The binder covers a patch of the Rap1a immunity protein domain-containing protein from Rhodovastum atsumiense where nonpolar helix faces meet an arginine-bearing loop and a stretch near the C-terminus.

Target sequence: MRRLILSAGVLAAALTGAAQAALTPDTFQIRTAGDLVSLCAPSTSDPNAVAAVHMCQGFLVGAYTVLKTDQEANPRLRLFCTPEPPPSRNDAIAAFITWVNADPSRAALPPVDGVVGYLHQAYPCPVQSSAQTRRK

Starting nanobody: QVKLQESGGGLVQPGESLTLSCAVSVRFFRFFNYGWYRQAPGKQREMVASISFSGSTNYLDSVKGRFTVSRDNTKNTVKLQMNSLKPEDTAIYYCNARYENDEGTVDYWGQGTQVTVSS

Predicted starting complex, target first:
């Protein structure tokens, strides 16, 4: 007769992907996409949470505006094709956070490379080939 | 402005190895596709190895298993590890950077580096 071994309950805490790093003055230097995500999704109890969220939103609006302007000037080097209408700012930020957290190597990217990496994957531009310009 | 600079070519004996390196100066290095091409005297330039922005690789059949292309998105370099070199690998090797979208294709080329495998 096999003994029923009651495995001592391993309470495996579900690891979400959301990291809540403590905010420091260095985080506000935004040296990496990881720093940027920490500013975008701070702990609500952090005394700098409001400043962090405003810094995140200002950074993303500024970066996106410059990237869009550059793409309009150089269409052949366009890296992303945002839909019309675009997603809400809050939805875009949430998706960016999720994208960075899905792969630890993304957190080490320069912050604008992280933003472009997300936009490139989420909103790819079609490749200009004869097959792409045709529809049945 | 985009610049590609190859290095690492030279003269080697059959069966030896070389590593070619391509230093790439472009703002969003990681979104380009890169390739190594070669041209022997009197022949057309041919693709030897390619690596996409997502890391997918492709190789000329005659170099599969001997050559490995890689990219370092931190150092903005593309490398070609060439093992078990043969006299028929003798050529000028060129680094290429390519980007494609709905507006067309852009290509950038390096100056080339000579690889010579003595017989």
């Amino acid at each position: 007769m096999r003994r029923l071994i009651l495995s001592a309950g391993v309470l495996a805490a579900a690891l979400t992907g959301a990291a809540q790093a403590a905010l420091t003055p260095d985080t506000f230097q935004i040296r990496t996409a990881g720093d940027l995500v920490s500013l975008c999704a701070p702990s609500t109890s952090d005394p700098n949470a409001v400043a962090a969220v405003h810094m995140c939103q200002g950074f993303l609006v500024g970066a996106y505006t410059v990237l869009k302007t550059d793409q309009e000037a150089n269409p052949r080097l366009r890296l992303f094709c945002t839909p019309e209408p675009p997603p809400s700012r809050n939805d875009a930020i949430a998706a960016f956070i999720t994208w960075v957290n899905a792969d630890p190597s993304r957190a080490a990217l320069p912050p604008v490379d992280g933003v472009v990496g997300y936009l490139h994957q989420a909103y790819p531009c079609p490749v200009q080939s004869s097959a792409q310009t045709r529809r049945k | 402005q985009v610049k590609l600079q190859e290095s690492g070519g030279g003269l080697v004996q059959p069966g030896e190895s070389l590593t070619l390196s391509c230093a790439v100066s472009v703002r969003f290095f990681r979104f380009f596709n890169y390739g190594w091409y070669r041209q022997a005297p009197g022949k057309q330039r041919e693709m030897v190895a390619s690596i996409s922005f997502s890391g997918s690789t492709n190789y000329l059949d005659s170099v599969k298993g001997r050559f490995t292309v890689s990219r370092d998105n931190t150092k903005n370099t593309v490398k070609l590890q060439m093992n078990s070199l043969k006299p028929e690998d003798t050529a000028i090797y060129y680094c290429n950077a390519r980007y494609e979208n709905d507006e067309g294709t852009v290509d950038y080329w390096g100056q080339g580096t000579q690889v010579t495998v003595s017989s």

Numbering runs sequentially along each chain, not by an antibody scheme. All structures and outcomes here are computed predictions, not laboratory measurements. Each step alters the parent sequence, meaning the best binder so far.

What does Y99W/D102T do in CDR3? Binder Tyr99 lies along target Leu77, Arg78 and Leu79, while Asp102 forms a salt bridge with target Arg78. Predicted binding is much weaker, and no reliable pose emerges. The larger ring or the lost charge could be responsible.

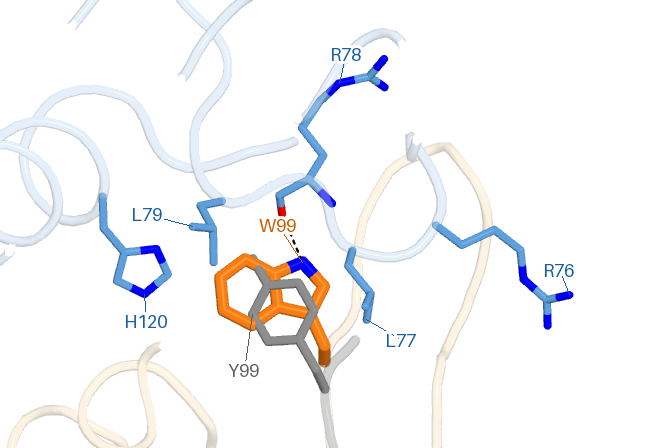
Y99W near target Leu77, Arg78 and Leu79, with the old side chain gray, the new one orange and target residues blue. Dashes in these pictures mark polar contacts in a single prediction; the description keeps to bonds found in a majority of the models.

How about F28Y/G104D? Phe28 in CDR1 nestles among target Leu67, Leu79, Val112 and Val116; Gly104 in CDR3 grazes target Arg76. The pair is predicted to weaken binding greatly, leaving the placement uncertain. A hydroxyl may suit that greasy pocket poorly, or the loop may need glycine's flexibility.

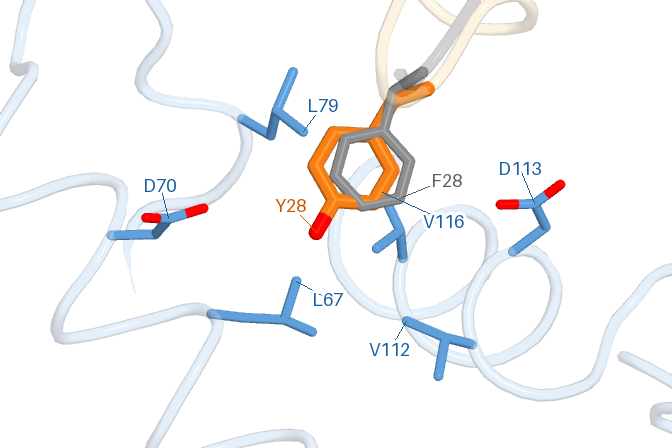
F28Y among target Leu67, Leu79, Val112 and Val116.

Can CDR3 take the aromatics of N101W/E103Y? Asn101 hydrogen-bonds to the target backbone at Pro75, Arg76 and Arg78, and Glu103 pairs with target Arg78. The change is predicted to be very harmful. No dependable complex results, plausibly because the rings cannot reproduce those polar links.

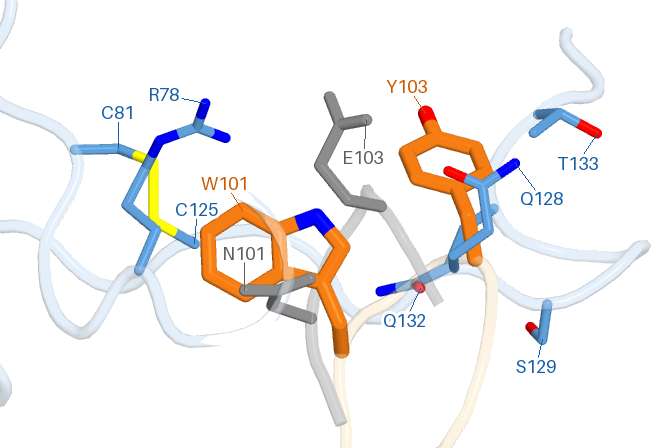
N101W/E103Y laid onto the parent's pose, near target Arg78, Cys125 and Gln128.

Does staying polar with N101R/T105N differ? Asn101 is replaced again, along with Thr105, whose backbone bonds to target Arg76. This variant is predicted to bind far more weakly, with no settled pose. Arginine may be too long, and too positive, beside the target's own arginines.

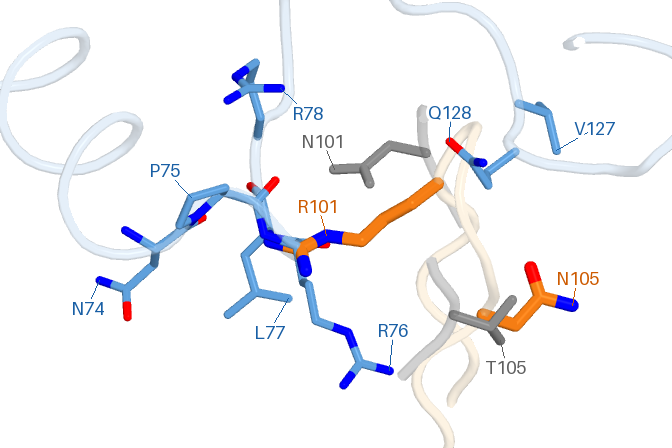
N101R/T105N laid onto the parent's pose, near target Pro75, Arg76 and Arg78.

What of E100L alone? Glu100 in CDR3 only brushes target Val127. Predicted binding is much weaker, and the model cannot place the binder with confidence. So light a contact does not explain the result.

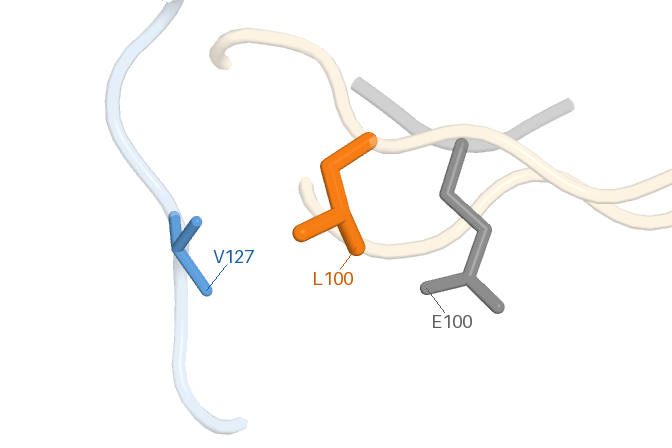
E100L beside target Val127.

And R27Y/G104L? Arg27 in CDR1 skims target Val112, and Gly104 skims target Arg76 and Gln128. The pair is predicted to be very harmful, again without a trustworthy pose. The contacts say little, though losing glycine may strain CDR3.

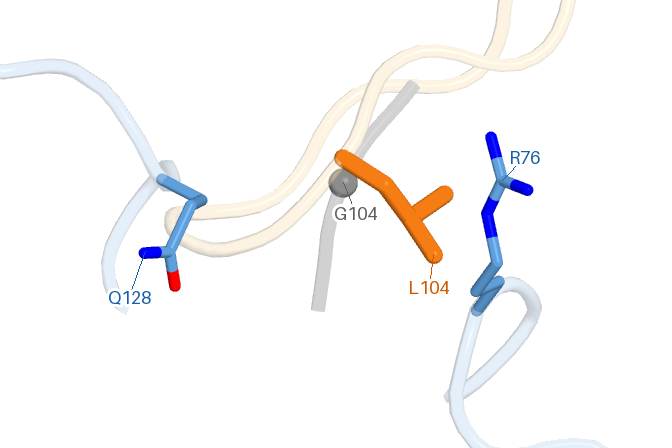
G104L laid onto the parent's pose, near target Arg76 and Gln128.

What follows from F32Y/V106Y? Phe32 in CDR1 and Val106 in CDR3 both touch target Leu77, and Val106 also meets target Arg76. The pair is predicted to strengthen binding and becomes the parent sequence. Tyr32 hydrogen-bonds to the backbone of Leu77 and reaches target Leu79, while Tyr106 rests against Arg76. Binder Arg30 also gains a salt bridge with target Asp113. The new hydroxyl bond may help, but neither substitution is tested alone.

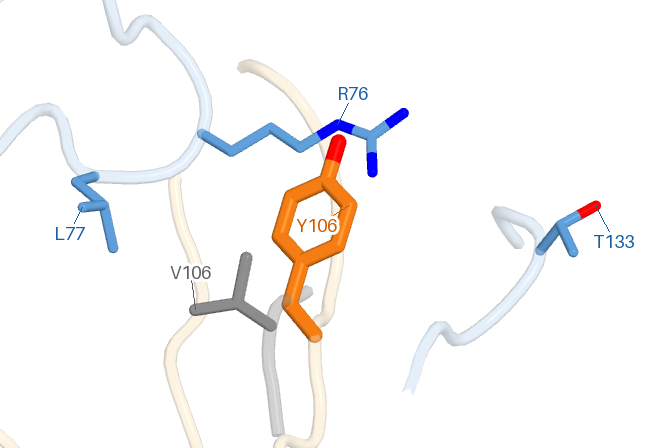
V106Y near target Arg76 and Leu77.

How does E103V fare on this parent? Glu103 touches target Pro75 and Arg76 and is salt-bridged to Arg78. It is predicted to weaken binding sharply. Valine keeps Pro75 and makes a backbone bond to target Gln128, but the bridge goes, as does binder Tyr32's hydrogen bond. The negative charge probably matters.

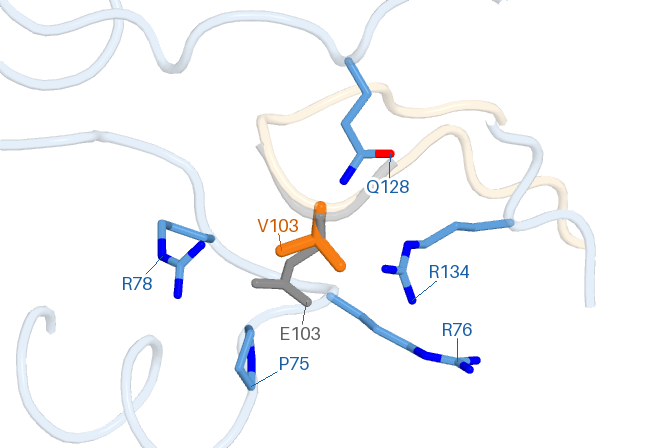
E103V near target Pro75, Arg78 and Gln128.

What happens with F31K/Y99F? Phe31 in CDR1 covers target Leu79, Asp113, Val116 and Gly117; Tyr99 bonds to the target backbone at Arg78 and Leu79. Predicted binding is far weaker, with no credible pose. Lysine may cover this largely nonpolar patch poorly, though Tyr99's lost hydroxyl cannot be excluded as a cause.

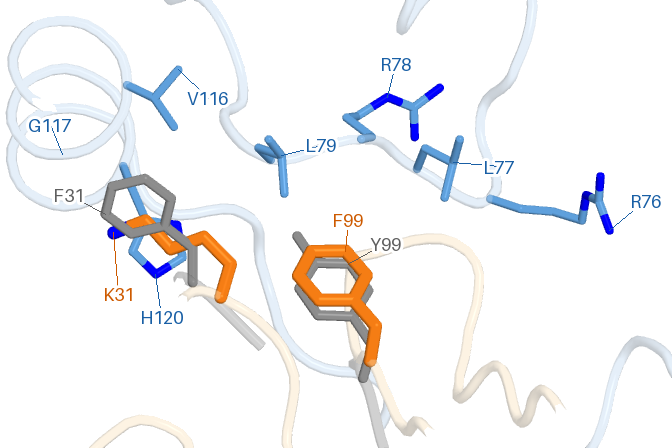
F31K/Y99F near target Leu77, Leu79 and Val116.

Where does R30K/Y108I lead? Arg30 in CDR1 lies against target Leu109 and pairs with Asp113; Tyr108 in CDR3 grazes target Arg76 and Leu77. The variant is predicted to bind more weakly. Lys30 keeps the salt bridge but leaves Leu109, and Ile108 makes no lasting contact, so reduced packing is a likely cause.

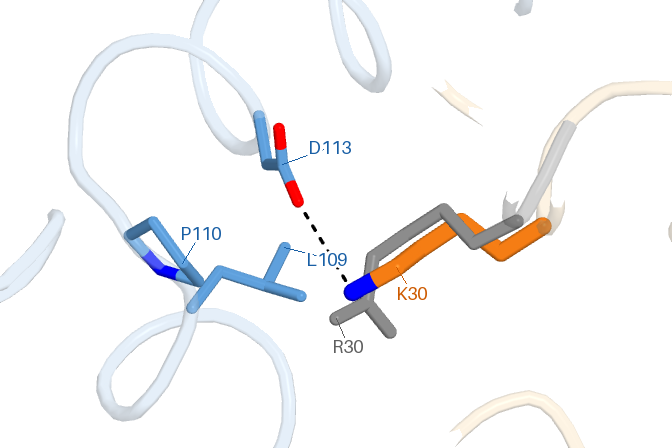
R30K near target Leu109 and Asp113.

What about F31Y/T105I? Phe31 sits against target Leu79 and the helix bearing Val116, while Thr105 now has no consistent partner. The pair is predicted to be helpful and is carried forward. Tyr31 keeps the ring's contacts, reaches target His120 and hydrogen-bonds to the backbone of target Asp113; Ile105 touches target Gln132. Either could contribute.

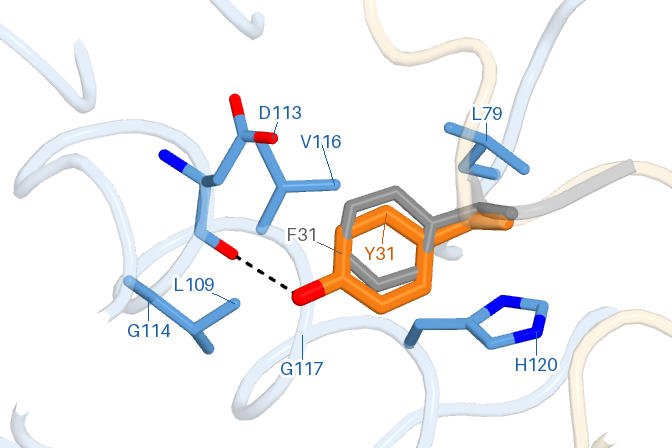
F31Y near target Leu79, Asp113, Val116 and His120.

Does E103V behave differently in this setting? Glu103 still touches target Pro75 and pairs with Arg78. Predicted binding is weaker. Valine retains only Pro75, and although binder Tyr99 gains a bond to the backbone of target Arg76, this apparently does not replace the salt bridge.

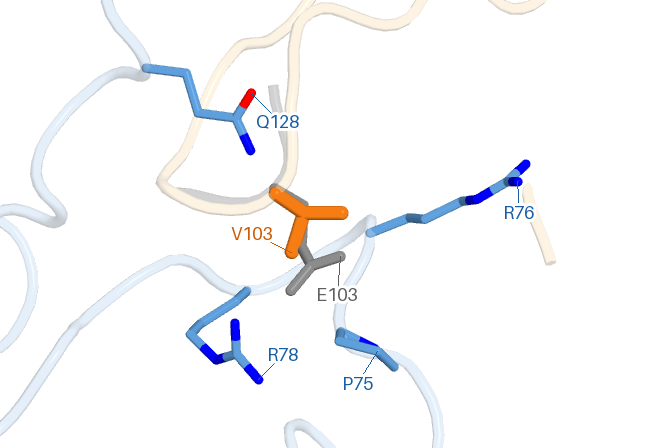
E103V near target Pro75, Arg76 and Arg78.

What does the smaller side chain of Y99V bring? By now, Tyr99 touches only target Leu77. The substitution is predicted to strengthen binding greatly and joins the parent sequence. Valine keeps that contact, and binder Tyr108 settles against Leu77 too. A compact residue may let CDR3 fit better, though the contacts hardly explain so large a gain.

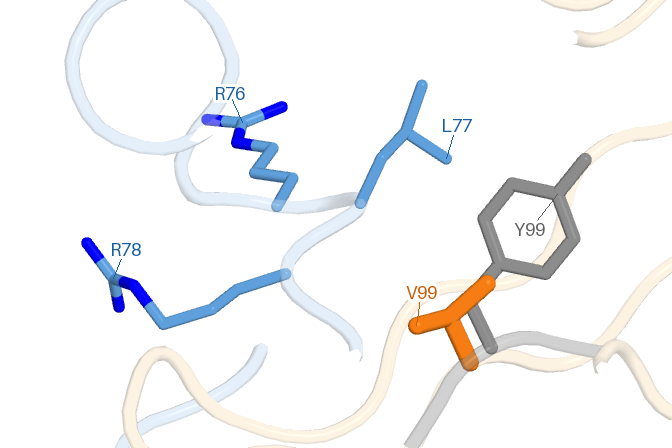
Y99V near target Arg76, Leu77 and Arg78.

How does CDR1 respond to R30V/Y31N? Arg30 pairs with target Asp113, and Tyr31 bonds to that residue's backbone while covering target Leu79 and Val116. The change is predicted to be very harmful. Asn31 finds hydrogen bonds to target Val116 and His120, but Val30 loses the bridge and binder Tyr32 lets go of target Leu77. The new bonds seemingly cannot compensate.

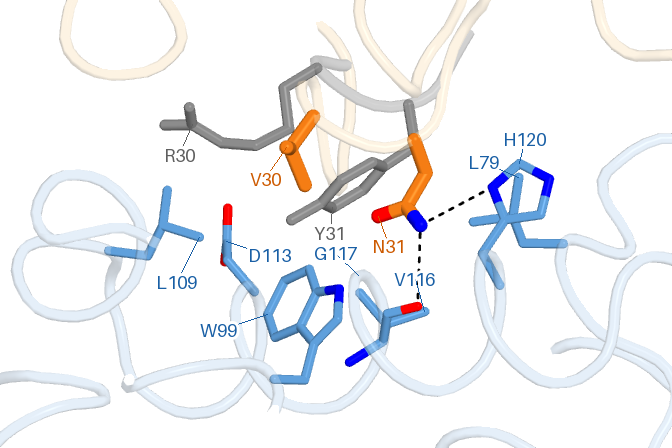
R30V/Y31N near target Asp113, Val116 and His120.

What comes of D102Y/G104L? Asp102 pairs with target Arg78 and makes backbone bonds to Pro126 and Gln128; Gly104 just reaches Gln128. The variant is predicted to bind much more weakly. Tyr102 offers Arg78 a hydrogen bond in place of the salt bridge, and Leu104 finds no stable partner. Lost charge, lost flexibility or both may be at fault.

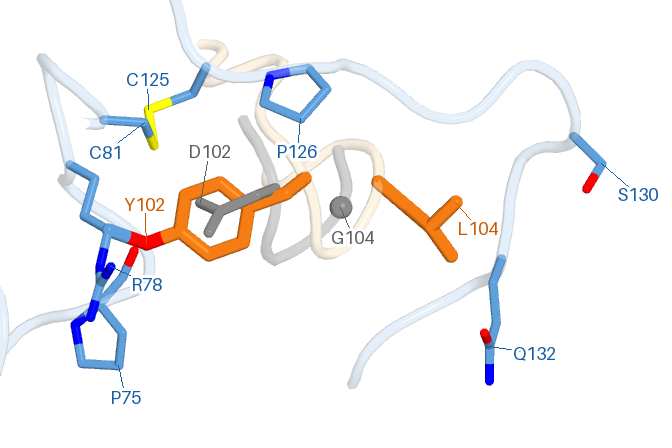
D102Y/G104L near target Arg78, Cys81 and Pro126.

What is the effect of F53N/I105N? Phe53 in CDR2 leans on target His120, and Ile105 now rests against target Val127. The pair is predicted to be harmless but no real gain, so the parent stays. Both asparagines make only glancing contacts, suggesting that these positions contribute little.

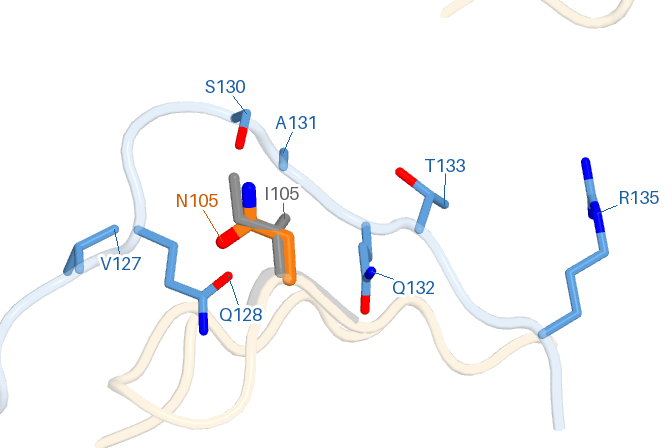
I105N near target Val127, Gln132 and Thr133.

Does removing a hydroxyl with Y108F matter? Tyr108 lies against target Leu77. Predicted binding is about the same, and tyrosine is kept. Phenylalanine makes the same contact, so the ring seems sufficient.

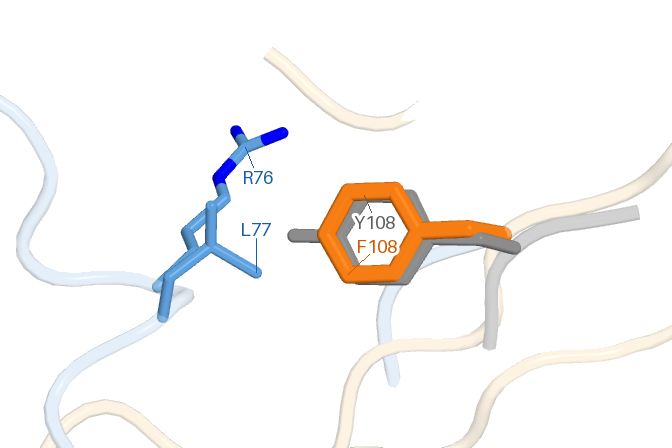
Y108F near target Arg76 and Leu77.

How does R98Y/D102W play out? Arg98 in CDR3 sits near the like-charged target Arg135, and Asp102 pairs with target Arg78. The pair is predicted to weaken binding greatly. The pose shifts: Tyr98 grazes Arg135, Trp102 keeps target Pro126 but loses Arg78, and binder Asn101 loses its bonds to the backbone of Arg76 and Arg78. Any relief of repulsion is probably outweighed by this disruption.

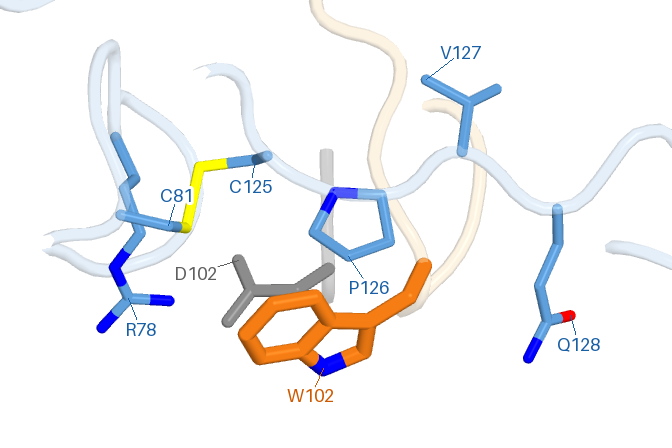
D102W near target Arg78, Cys125 and Pro126.

The best design overall carries F31Y/F32Y/Y99V/T105I/V106Y. It has a confidently modelled interface and is predicted to bind far more tightly than the start.

Final sequence: QVKLQESGGGLVQPGESLTLSCAVSVRFFRYYNYGWYRQAPGKQREMVASISFSGSTNYLDSVKGRFTVSRDNTKNTVKLQMNSLKPEDTAIYYCNARVENDEGIYDYWGQGTQVTVSS

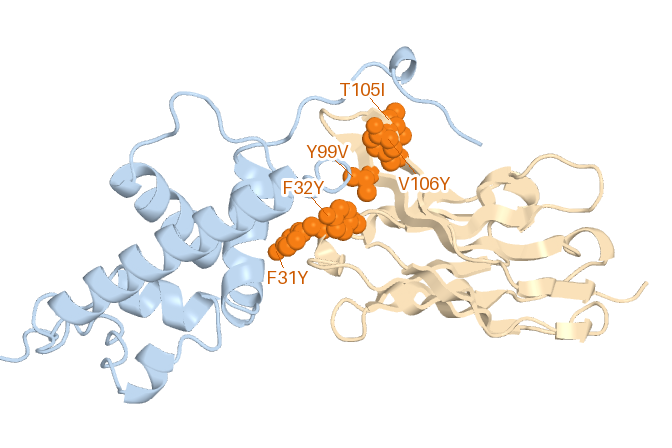
The final complex, with the target pale blue, the binder pale orange and side chains that differ from the start as orange spheres.

The predictions favor a binder that grips the target loop from Pro75 to Leu79 with both polar and nonpolar groups. Acidic side chains at binder positions 102 and 103 pair with target Arg78, with the clearest evidence for Glu103, while Asn101 bonds to the loop's backbone. Around target Leu77 they favor a compact Val99 and a ring at 108, with Tyr106 against neighboring Arg76. In CDR1 they favor Phe28 on the nonpolar helix surface, Arg30 opposite target Asp113, and tyrosines at 31 and 32 that both pack and bond to the target backbone.

Binder positions 53 and 105 appear tolerant. The predictions argue against removing the acids, enlarging Asn101, giving up the ring at 31, or replacing Glu100 or Gly104 despite their light contacts, although much of this evidence comes from paired substitutions.